Substitutions in an antibody Fv designed against Hfq

The target was the RNA-binding protein Hfq from Bacillus.

Target sequence: MEETKLKVLQKERNRNRNRNRNTVSLQEKLLQEAMQEKKNVTLILLKGFHIKGTIQGYDLYSILIEAEGKQQLVYKHAISTIRF

Starting Fv, with its heavy (HC) and light (LC) chains each numbered sequentially: VH: QVQLLESGGKLVKPGGSLRLSCAASGFTFNDYSMIWIRQAPGKGLEWISYINSDGNRKIYADSLMGRFTISRDNAKNSLYLQMNSLRTEDTAVYYCARRLLTFDLDTGSLTLDFHWGQGTLVTVSS VL: DIVMTQSPLSLPVTPGEPASISCRSSQSLLRPIGLNYLEWYLQKPGQSPQLLIYLASNRASGVPDRFSGSGSGTDFTLKISRVEAEDAGVYYCMQSRQFPDTFGGGTKVEIK

The two are predicted to dock like this:
């Protein structure tokens, strides 16, 4: 439990550093394009779950994703990768 | 470890039909959009069809004139191309491929994964 | 459809020398988000094509740094700084900006 939480905290720190290096701009561009084109994307969570759906919105910290008419708000710190 | 293996290519007479298969292994097939691309002997590459991961969006090159149908069976990790009303100009090696753009939130890197099968030869001749 | 035009059609190269391949598109491949949806592929003799470059300038995994891509909009270039014997084959550009994806006609690189 403590090791898993430490790994999550380390990944969140790495992401904050990446945001400071302007990588948020590229991430946001790709999310914007996927939302405009209504693309199905896959969010790969740090715990291994996959969430597949269309991007309905996002901000600095979260992504709103919809599958089968149901929306989920997913915090970016819980996401490992996005497959477009 | 990622493998795509096409099968079903053979000699067929003009006007005939043929179904190609693409068997996928070494990855989670259900997460990927799939593509068929063909190459006539001695010629360049031609994109011909696309299917999204759920199978509910399919796109075809206009040159096919509605003669081909792409489909997938996610339970069998398989992609299919049903080809009808075959013509001599359909003679080609047919490749299946997967294409995926991935953004890694830990590293901030963007990576394209585009993997091609080995191809299967379809010959349409009298 | 977006028409992709490659030049030259054939490119004989002495090992160790540079090579340059041009690709032009009939429409801009630059999307509003600032990314060019242009890819380069190599098909070695008897093999399936393999990805070299994506988004105009990013090298695919495992591709040597002697390969580089450049360009934006409608004009793109693939450069090989020092050609090796294993680089022989046909090079294709492809646009993925809009369906249907379309390929250039190919450039055959031959080692003299």
């Amino acid at each position: 439990m403590e090791e898993t939480k430490l790994k999550v905290l380390q990944k969140e720190r790495n992401r904050n550093r990446n945001r400071n290096r302007n990588t948020v701009s590229l991430q946001e561009k790709l999310l914007q394009e996927a939302m405009q084109e209504k693309k199905n994307v896959t969010l790969i969570l740090l715990k291994g779950f996959h969430i597949k759906g269309t991007i309905q919105g996002y901000d600095l910290y979260s992504i709103l994703i919809e599958a089968e008419g149901k929306q989920q708000l997913v915090y970016k710190h819980a996401i490992s990768t996005i497959r477009f | 470890q990622v493998q795509l293996l096409e099968s079903g290519g053979k000699l067929v007479k003009p006007g005939g039909s043929l179904r190609l298969s693409c068997a996928a292994s070494g990855f989670t097939f259900n997460d990927y959009s799939m593509i068929w691309i063909r190459q006539a002997p001695g010629k360049g590459l031609e994109w011909i069809s696309y299917i999204n991961s759920d199978g509910n969006r399919k796109i075809y090159a206009d040159s096919l004139m509605g003669r081909f149908t792409i489909s997938r069976d996610n339970a069998k990790n398989s992609l299919y191309l049903q080809m009808n009303s075959l013509r001599t100009e359909d003679t080609a090696v047919y490749y299946c491929a997967r294409r995926l753009l991935t953004f890694d939130l830990d590293t901030g890197s963007l990576t394209l994964d585009f993997h091609w099968g080995q191809g299967t030869l379809v010959t349409v001749s009298s | 459809d977006i028409v992709m035009t490659q030049s030259p059609l054939s490119l004989p190269v002495t090992p160790g020398e540079p090579a340059s391949i041009s690709c032009r598109s009939s429409q801009s491949l630059l999307r509003p988000i600032g990314l060019n949806y242009l890819e380069w592929y190599l098909q070695k003799p008897g093999q399936s094509p393999q990805l070299l470059i994506y988004l105009a300038s990013n090298r695919a995994s495992g591709v040597p740094d002697r390969f580089s891509g450049s360009g934006s909009g409608t004009d793109f270039t693939l450069k090989i700084s020092r050609v090796e014997a294993e680089d022989a084959g046909v090079y294709y550009c492809m646009q993925s900006r809009q369906f249907p994806d379309t390929f250039g006609g190919g450039t055959k690189v031959e080692i003299k």

All structures and binding outcomes here were predicted by computer, and none was measured.

Step 1. HC Leu105→Ser was tried on the starting design, the first template, and predicted binding dropped sharply. In CDR-H3, the leucine had packed against target Lys76, Ile79, Ser80, Thr81 and Ile82, while its backbone hydrogen-bonded to that of Ser80. The serine variant could not be placed on the target with confidence. A small polar side chain probably left too much of this patch uncovered, and the template kept leucine.

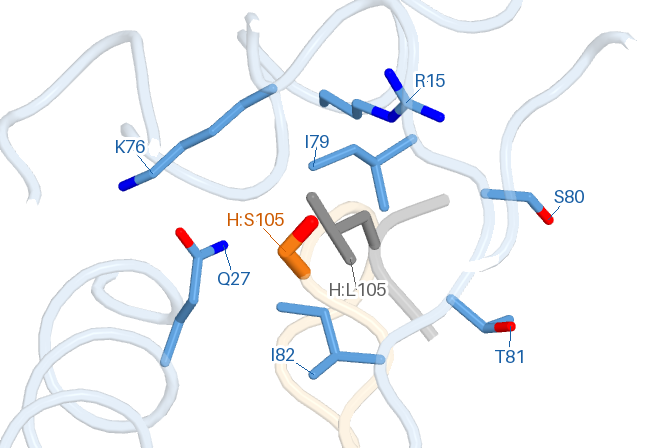
HC Leu105→Ser laid onto the template's pose near target Lys76 and Ile79 to Ile82, with the old side chain gray, the new one orange and target residues blue. In every panel, a dashed line is a polar contact in that particular model; only those that persist from model to model count as bonds in the text.

Step 2. Predicted affinity for the HC Asp31→Ser variant went down. This CDR-H1 aspartate had formed a salt bridge with target Arg83, and without it the model found no reliable pose. Serine can hydrogen-bond but has no charge to offer an arginine, which plausibly accounted for the loss. The substitution was set aside.

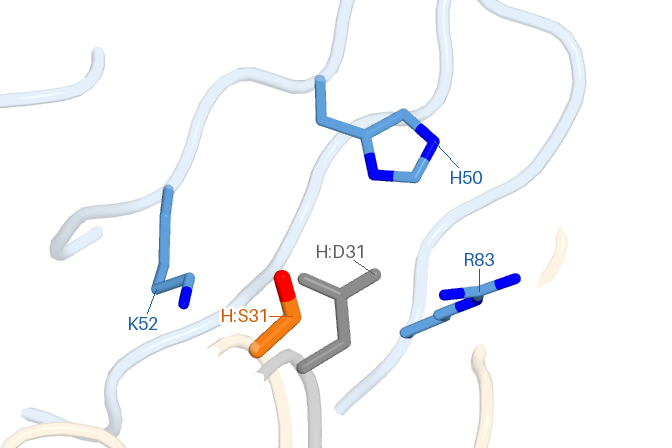
HC Asp31→Ser laid onto the template's pose, with target His50, Lys52 and Arg83.

Step 3. From what the model said, HC Thr107→Val likely diminished binding, so it was not kept. The CDR-H3 threonine had only grazed target Asn18, and the variant's placement was uncertain. So slight a contact did not explain the result. Valine resembles threonine in shape but lacks its hydroxyl, which may have helped the loop hold its form or face water.

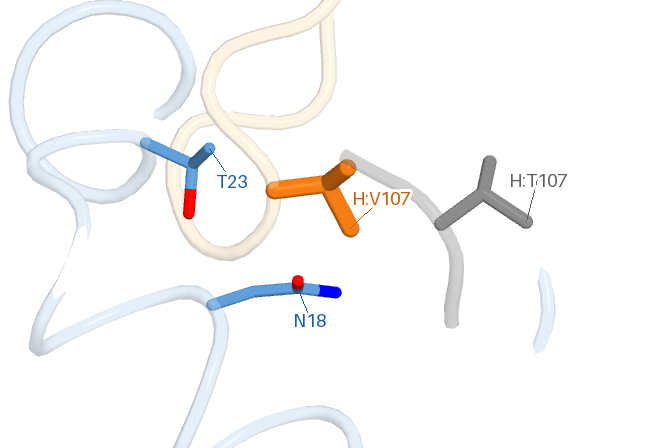
HC Thr107→Val laid onto the template's pose, with target Asn18 and Thr23.

Step 4. In the HC Asp31→Glu mutant, computed binding was roughly preserved. Glutamate kept the salt bridge to target Arg83 and, being longer, also hydrogen-bonded to and packed against target His50. Those additions brought no clear gain, so aspartate stayed. Read alongside the serine result, this suggested that negative charge mattered more here than reach.

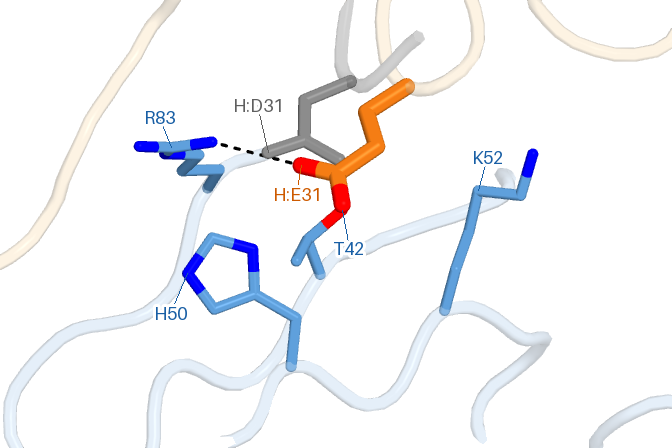
HC Asp31→Glu with target His50, Lys52 and Arg83.

Step 5. HC Leu101→Lys was tried, and binding rose, according to the model. This CDR-H3 residue stopped packing on target Leu30 and lay against the target's terminal Phe84 instead, keeping its backbone hydrogen bond to that residue. It also came close to the like-charged target Lys39, and HC Asp54 lost its salt bridge to target Lys52. Such mixed changes did not readily explain the gain, though a flexible chain with a polar tip may have suited the spot. The variant became the template.

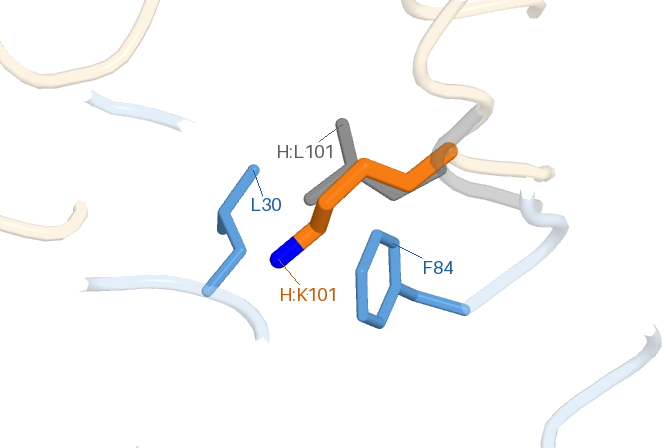
HC Leu101→Lys with target Leu30 and Phe84.

Step 6. Predicted affinity for the HC Leu110→Lys variant fell steeply. Leu110, also in CDR-H3, had rested on Leu30 of a target helix, and the lysine variant yielded no dependable complex. Burying a charge against a nonpolar surface is costly, which may be why the swap accepted at HC 101 did not transfer here. Leucine was retained.

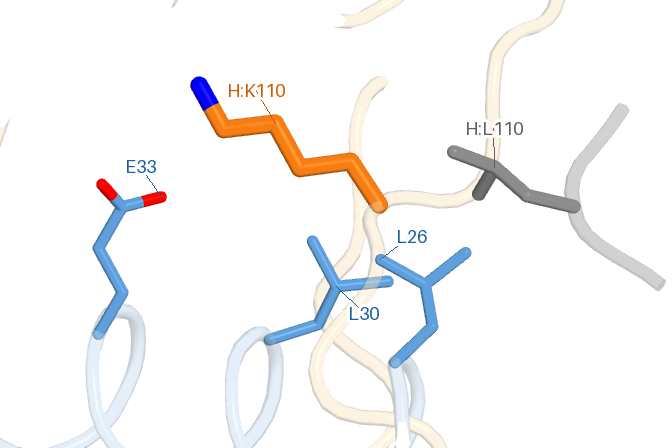
HC Leu110→Lys laid onto the template's pose, with target Leu26, Leu30 and Glu33.

Step 7. Going by the model, HC Lys101→His likely weakened binding. Histidine kept the backbone hydrogen bond to target Phe84 but no longer packed on it. Losing the close approach to the like-charged target Lys39 did not make up the difference. A short, rigid ring perhaps adapted to this spot less easily than a flexible chain, and lysine remained.

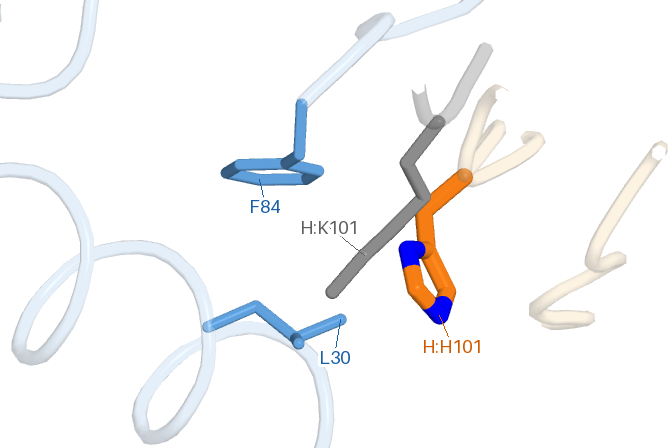
HC Lys101→His with target Leu30 and Phe84.

Step 8. The LC Ile33→Ala mutant left expected binding about where it was. In CDR-L1, isoleucine had packed on target Lys29 and Gln32, whereas alanine touched Lys29 and Glu33. Nearby, LC Arg31 lost its salt bridge to target Glu33. Apparently neither that bridge nor isoleucine's branched bulk was essential on this polar stretch of helix. The template was unchanged.

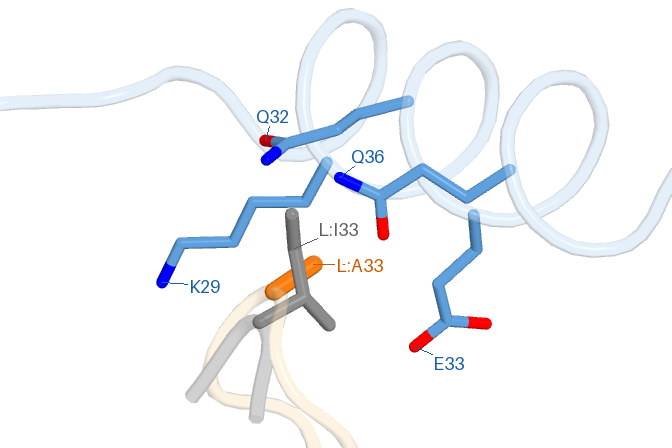
LC Ile33→Ala with target Lys29, Gln32 and Glu33.

Step 9. HC Asp104→Glu was tried, and modelled binding held about steady. Both acids packed on target Thr81 from CDR-H3, so the extra methylene found no new partner. Elsewhere, HC Leu105 stopped packing on target Ser80, and HC Leu110 on target Leu30, at no evident net cost. Either length seemed acceptable, and the template kept aspartate.

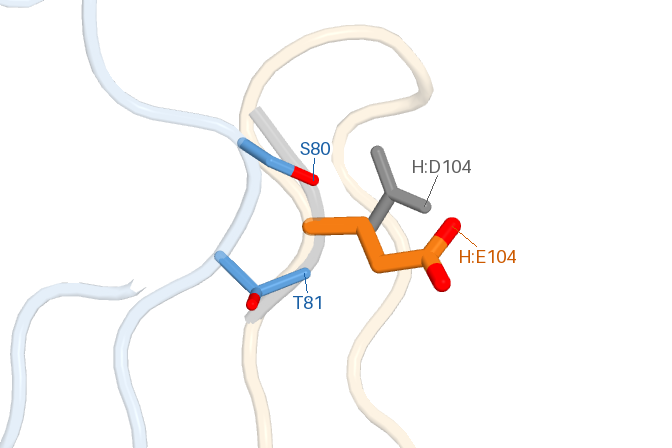
HC Asp104→Glu with target Ser80 and Thr81.

Step 10. Predicted affinity for the HC Phe103→Asn variant went down a long way. The phenylalanine had tied CDR-H3 to different parts of the target, packing on helical Gln27 and Leu30 while its backbone hydrogen-bonded to Ile82 in a strand. With asparagine, the model could not settle on a binding mode. A small amide probably could not replace the ring's broad nonpolar face, and it was discarded.

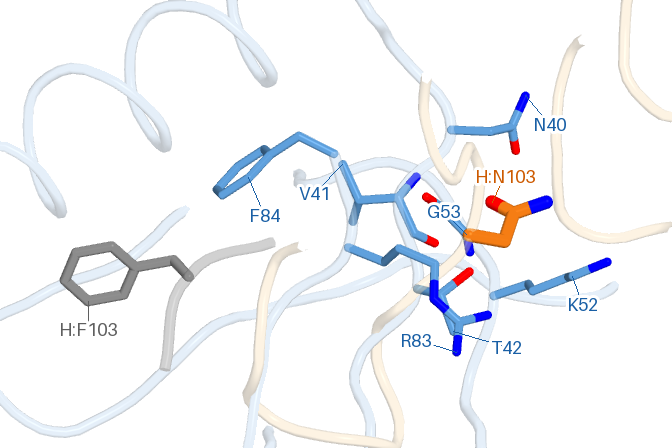
HC Phe103→Asn laid onto the template's pose, with target residues including Lys52, Arg83 and Phe84.

Step 11. From what the model said, HC Phe103→Ile likely diminished binding severely. Again no trustworthy pose emerged to compare with the ring's contacts on target Gln27 and Leu30. Because isoleucine is nonpolar, hydrophobicity alone appeared insufficient, and the site more likely needed phenylalanine's size or flat shape. Phenylalanine stayed.

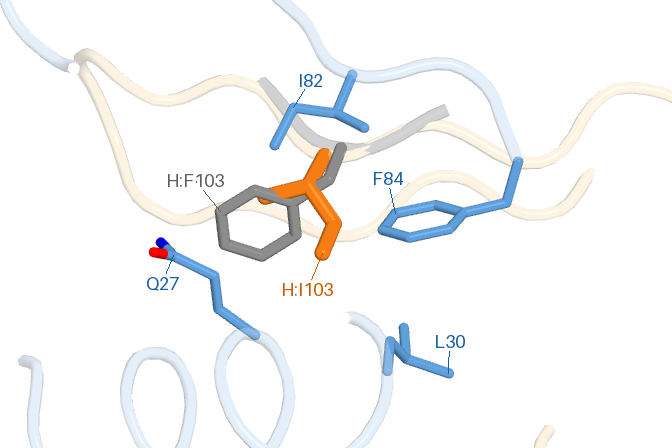
HC Phe103→Ile with target Gln27, Leu30, Ile82 and Phe84.

Step 12. In the HC Leu105→Thr mutant, computed binding was reduced. Threonine kept the backbone pairing with target Ser80, packed on Ile79, Ser80 and Ile82, and added hydrogen bonds to the backbone of Ile79 and Ser80. However, it no longer reached target Lys76 or Thr81, and HC Asp104 also lost Thr81, while HC Lys101 was no longer near target Lys39. The milder loss than with serine fitted the idea that nonpolar bulk counted for more than added hydrogen bonds. Leucine was kept.

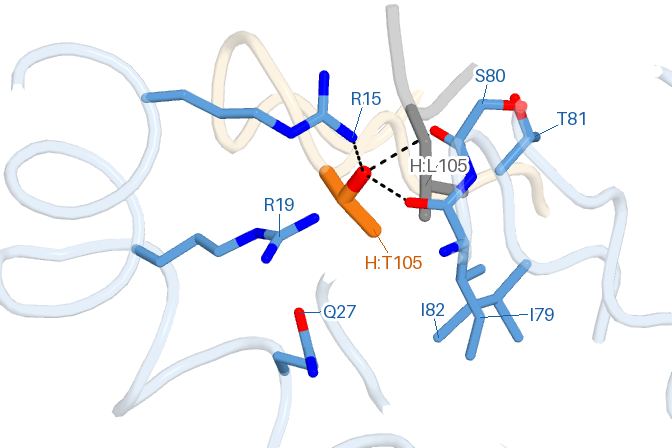
HC Leu105→Thr with target Ile79, Ser80, Thr81 and Ile82.

Step 13. LC Ile33→Met was tried, and predicted binding rose. Methionine kept isoleucine's contacts with target Lys29 and Gln32 and added Glu33, while LC Arg31 exchanged its salt bridge to that glutamate for packing. Alanine had also touched Glu33, without benefit, but had given up Gln32. The advantage therefore plausibly came from a long, flexible chain covering these residues together. This variant became the template, with HC Lys101 still in place.

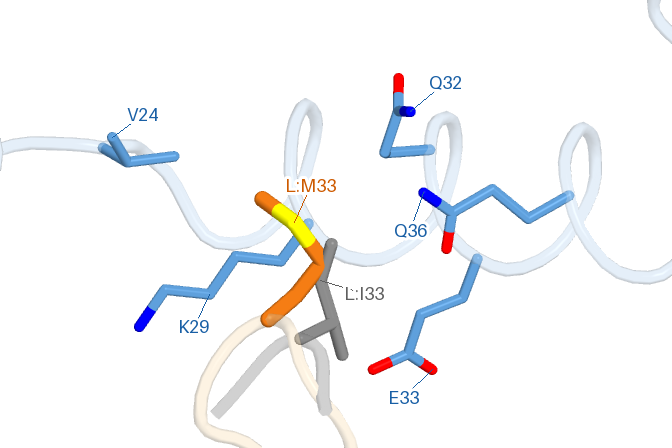
LC Ile33→Met with target Lys29, Gln32 and Glu33.

Step 14. Predicted affinity for the HC Lys101→Gln variant stayed about the same, and lysine was retained. Glutamine preserved the backbone hydrogen bond to target Phe84 but lost both the packing on it and the nearby like charge of target Lys39. Histidine had shown the same contacts and fared worse, so contacts alone did not separate them. Neither positive charge nor packing on Phe84 seemed necessary, and what lysine and glutamine shared was a flexible chain with a polar end.

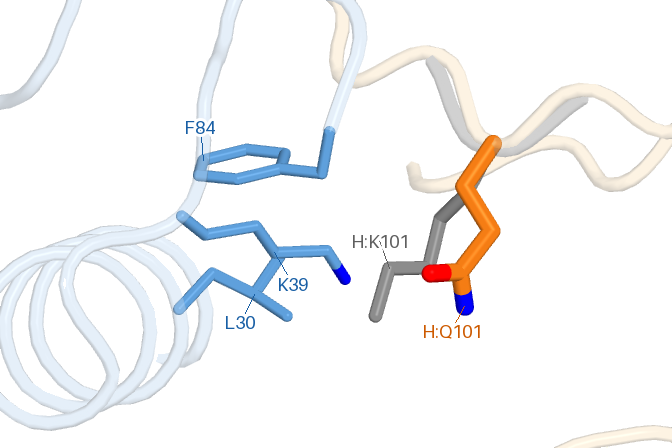
HC Lys101→Gln with target Leu30, Lys39 and Phe84.

Step 15. By the model's account, LC Tyr37→Gln likely weakened binding greatly. This CDR-L1 tyrosine had both hydrogen-bonded to and packed against target Glu33, and the variant's pose was too uncertain to interpret. Glutamine can also donate hydrogen bonds, but it presumably lacked the reach and rigid surface that the ring supplied. Tyrosine remained.

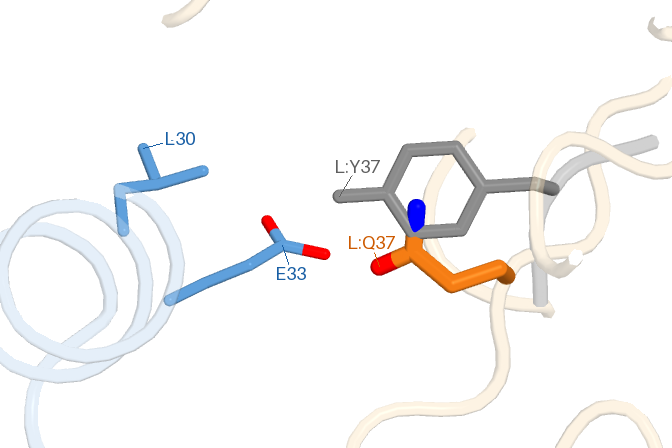
LC Tyr37→Gln with target Leu30 and Glu33.

Step 16. In the LC Arg31→Lys mutant, expected binding was strongly enhanced. Like the arginine before it, this CDR-L1 lysine packed on target Glu33 and formed a salt bridge with target Glu37, so the contacts left the large gain unexplained. Lysine's more compact charged group may simply have fitted better beside these acids. The substitution joined HC Lys101 and LC Met33 in the template.

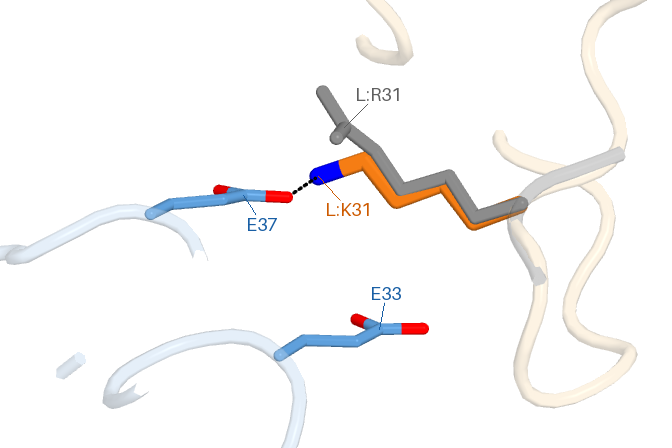
LC Arg31→Lys with target Glu33 and Glu37.

Step 17. HC Leu105→Ala was tried, and modelled binding dropped heavily. Alanine kept the backbone hydrogen bond to target Ser80 and packed on that residue, but lost Lys76, Ile79, Thr81 and Ile82. A new contact between HC Thr102 and target Arg83 did not compensate. As with serine and threonine, the likely cause was missing bulk, since backbone pairing survived here. The substitution was not adopted.

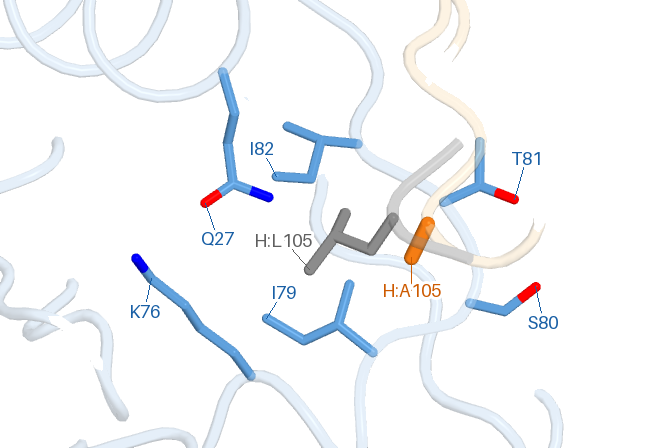
HC Leu105→Ala with target Lys76 and Ile79 to Ile82.

The best design was the template from step 16, carrying HC Leu101→Lys, LC Ile33→Met and LC Arg31→Lys. Its interface was modelled with confidence, and its predicted binding was far stronger than that of the starting Fv.

Final sequence: VH: QVQLLESGGKLVKPGGSLRLSCAASGFTFNDYSMIWIRQAPGKGLEWISYINSDGNRKIYADSLMGRFTISRDNAKNSLYLQMNSLRTEDTAVYYCARRLKTFDLDTGSLTLDFHWGQGTLVTVSS VL: DIVMTQSPLSLPVTPGEPASISCRSSQSLLKPMGLNYLEWYLQKPGQSPQLLIYLASNRASGVPDRFSGSGSGTDFTLKISRVEAEDAGVYYCMQSRQFPDTFGGGTKVEIK

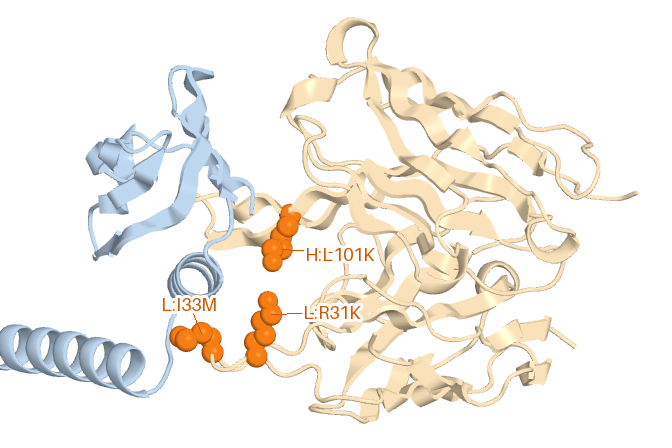
The final complex, with the target pale blue, the binder pale orange and the substituted side chains as orange spheres.

Overall, the predictions favored a CDR-H3 that paired its backbone with target Ser80, Ile82 and Phe84 and anchored itself with large nonpolar side chains. HC 103 called for phenylalanine's ring, which in the final model lay against target Leu26, Gln27, Leu30 and Phe84. HC 105 called for leucine's bulk over target Lys76, Ile79, Thr81 and Ile82. HC 101 did best with a flexible polar chain, and HC 104 accepted either acid. An acid was also preferred at HC 31, although its target partner shifted from Arg83 to Lys52 in the final model.

Along the target helix, the predictions favored LC Lys31 facing Glu37, a long, flexible LC Met33 across Lys29, Gln32 and Glu33, and LC Tyr37 hydrogen-bonded to Glu33. They argued against shrinking HC Leu105, removing the rings of HC Phe103 or LC Tyr37, and placing lysine at HC 110. Less strongly, they disfavored serine at HC 31, histidine at HC 101 and valine at HC 107.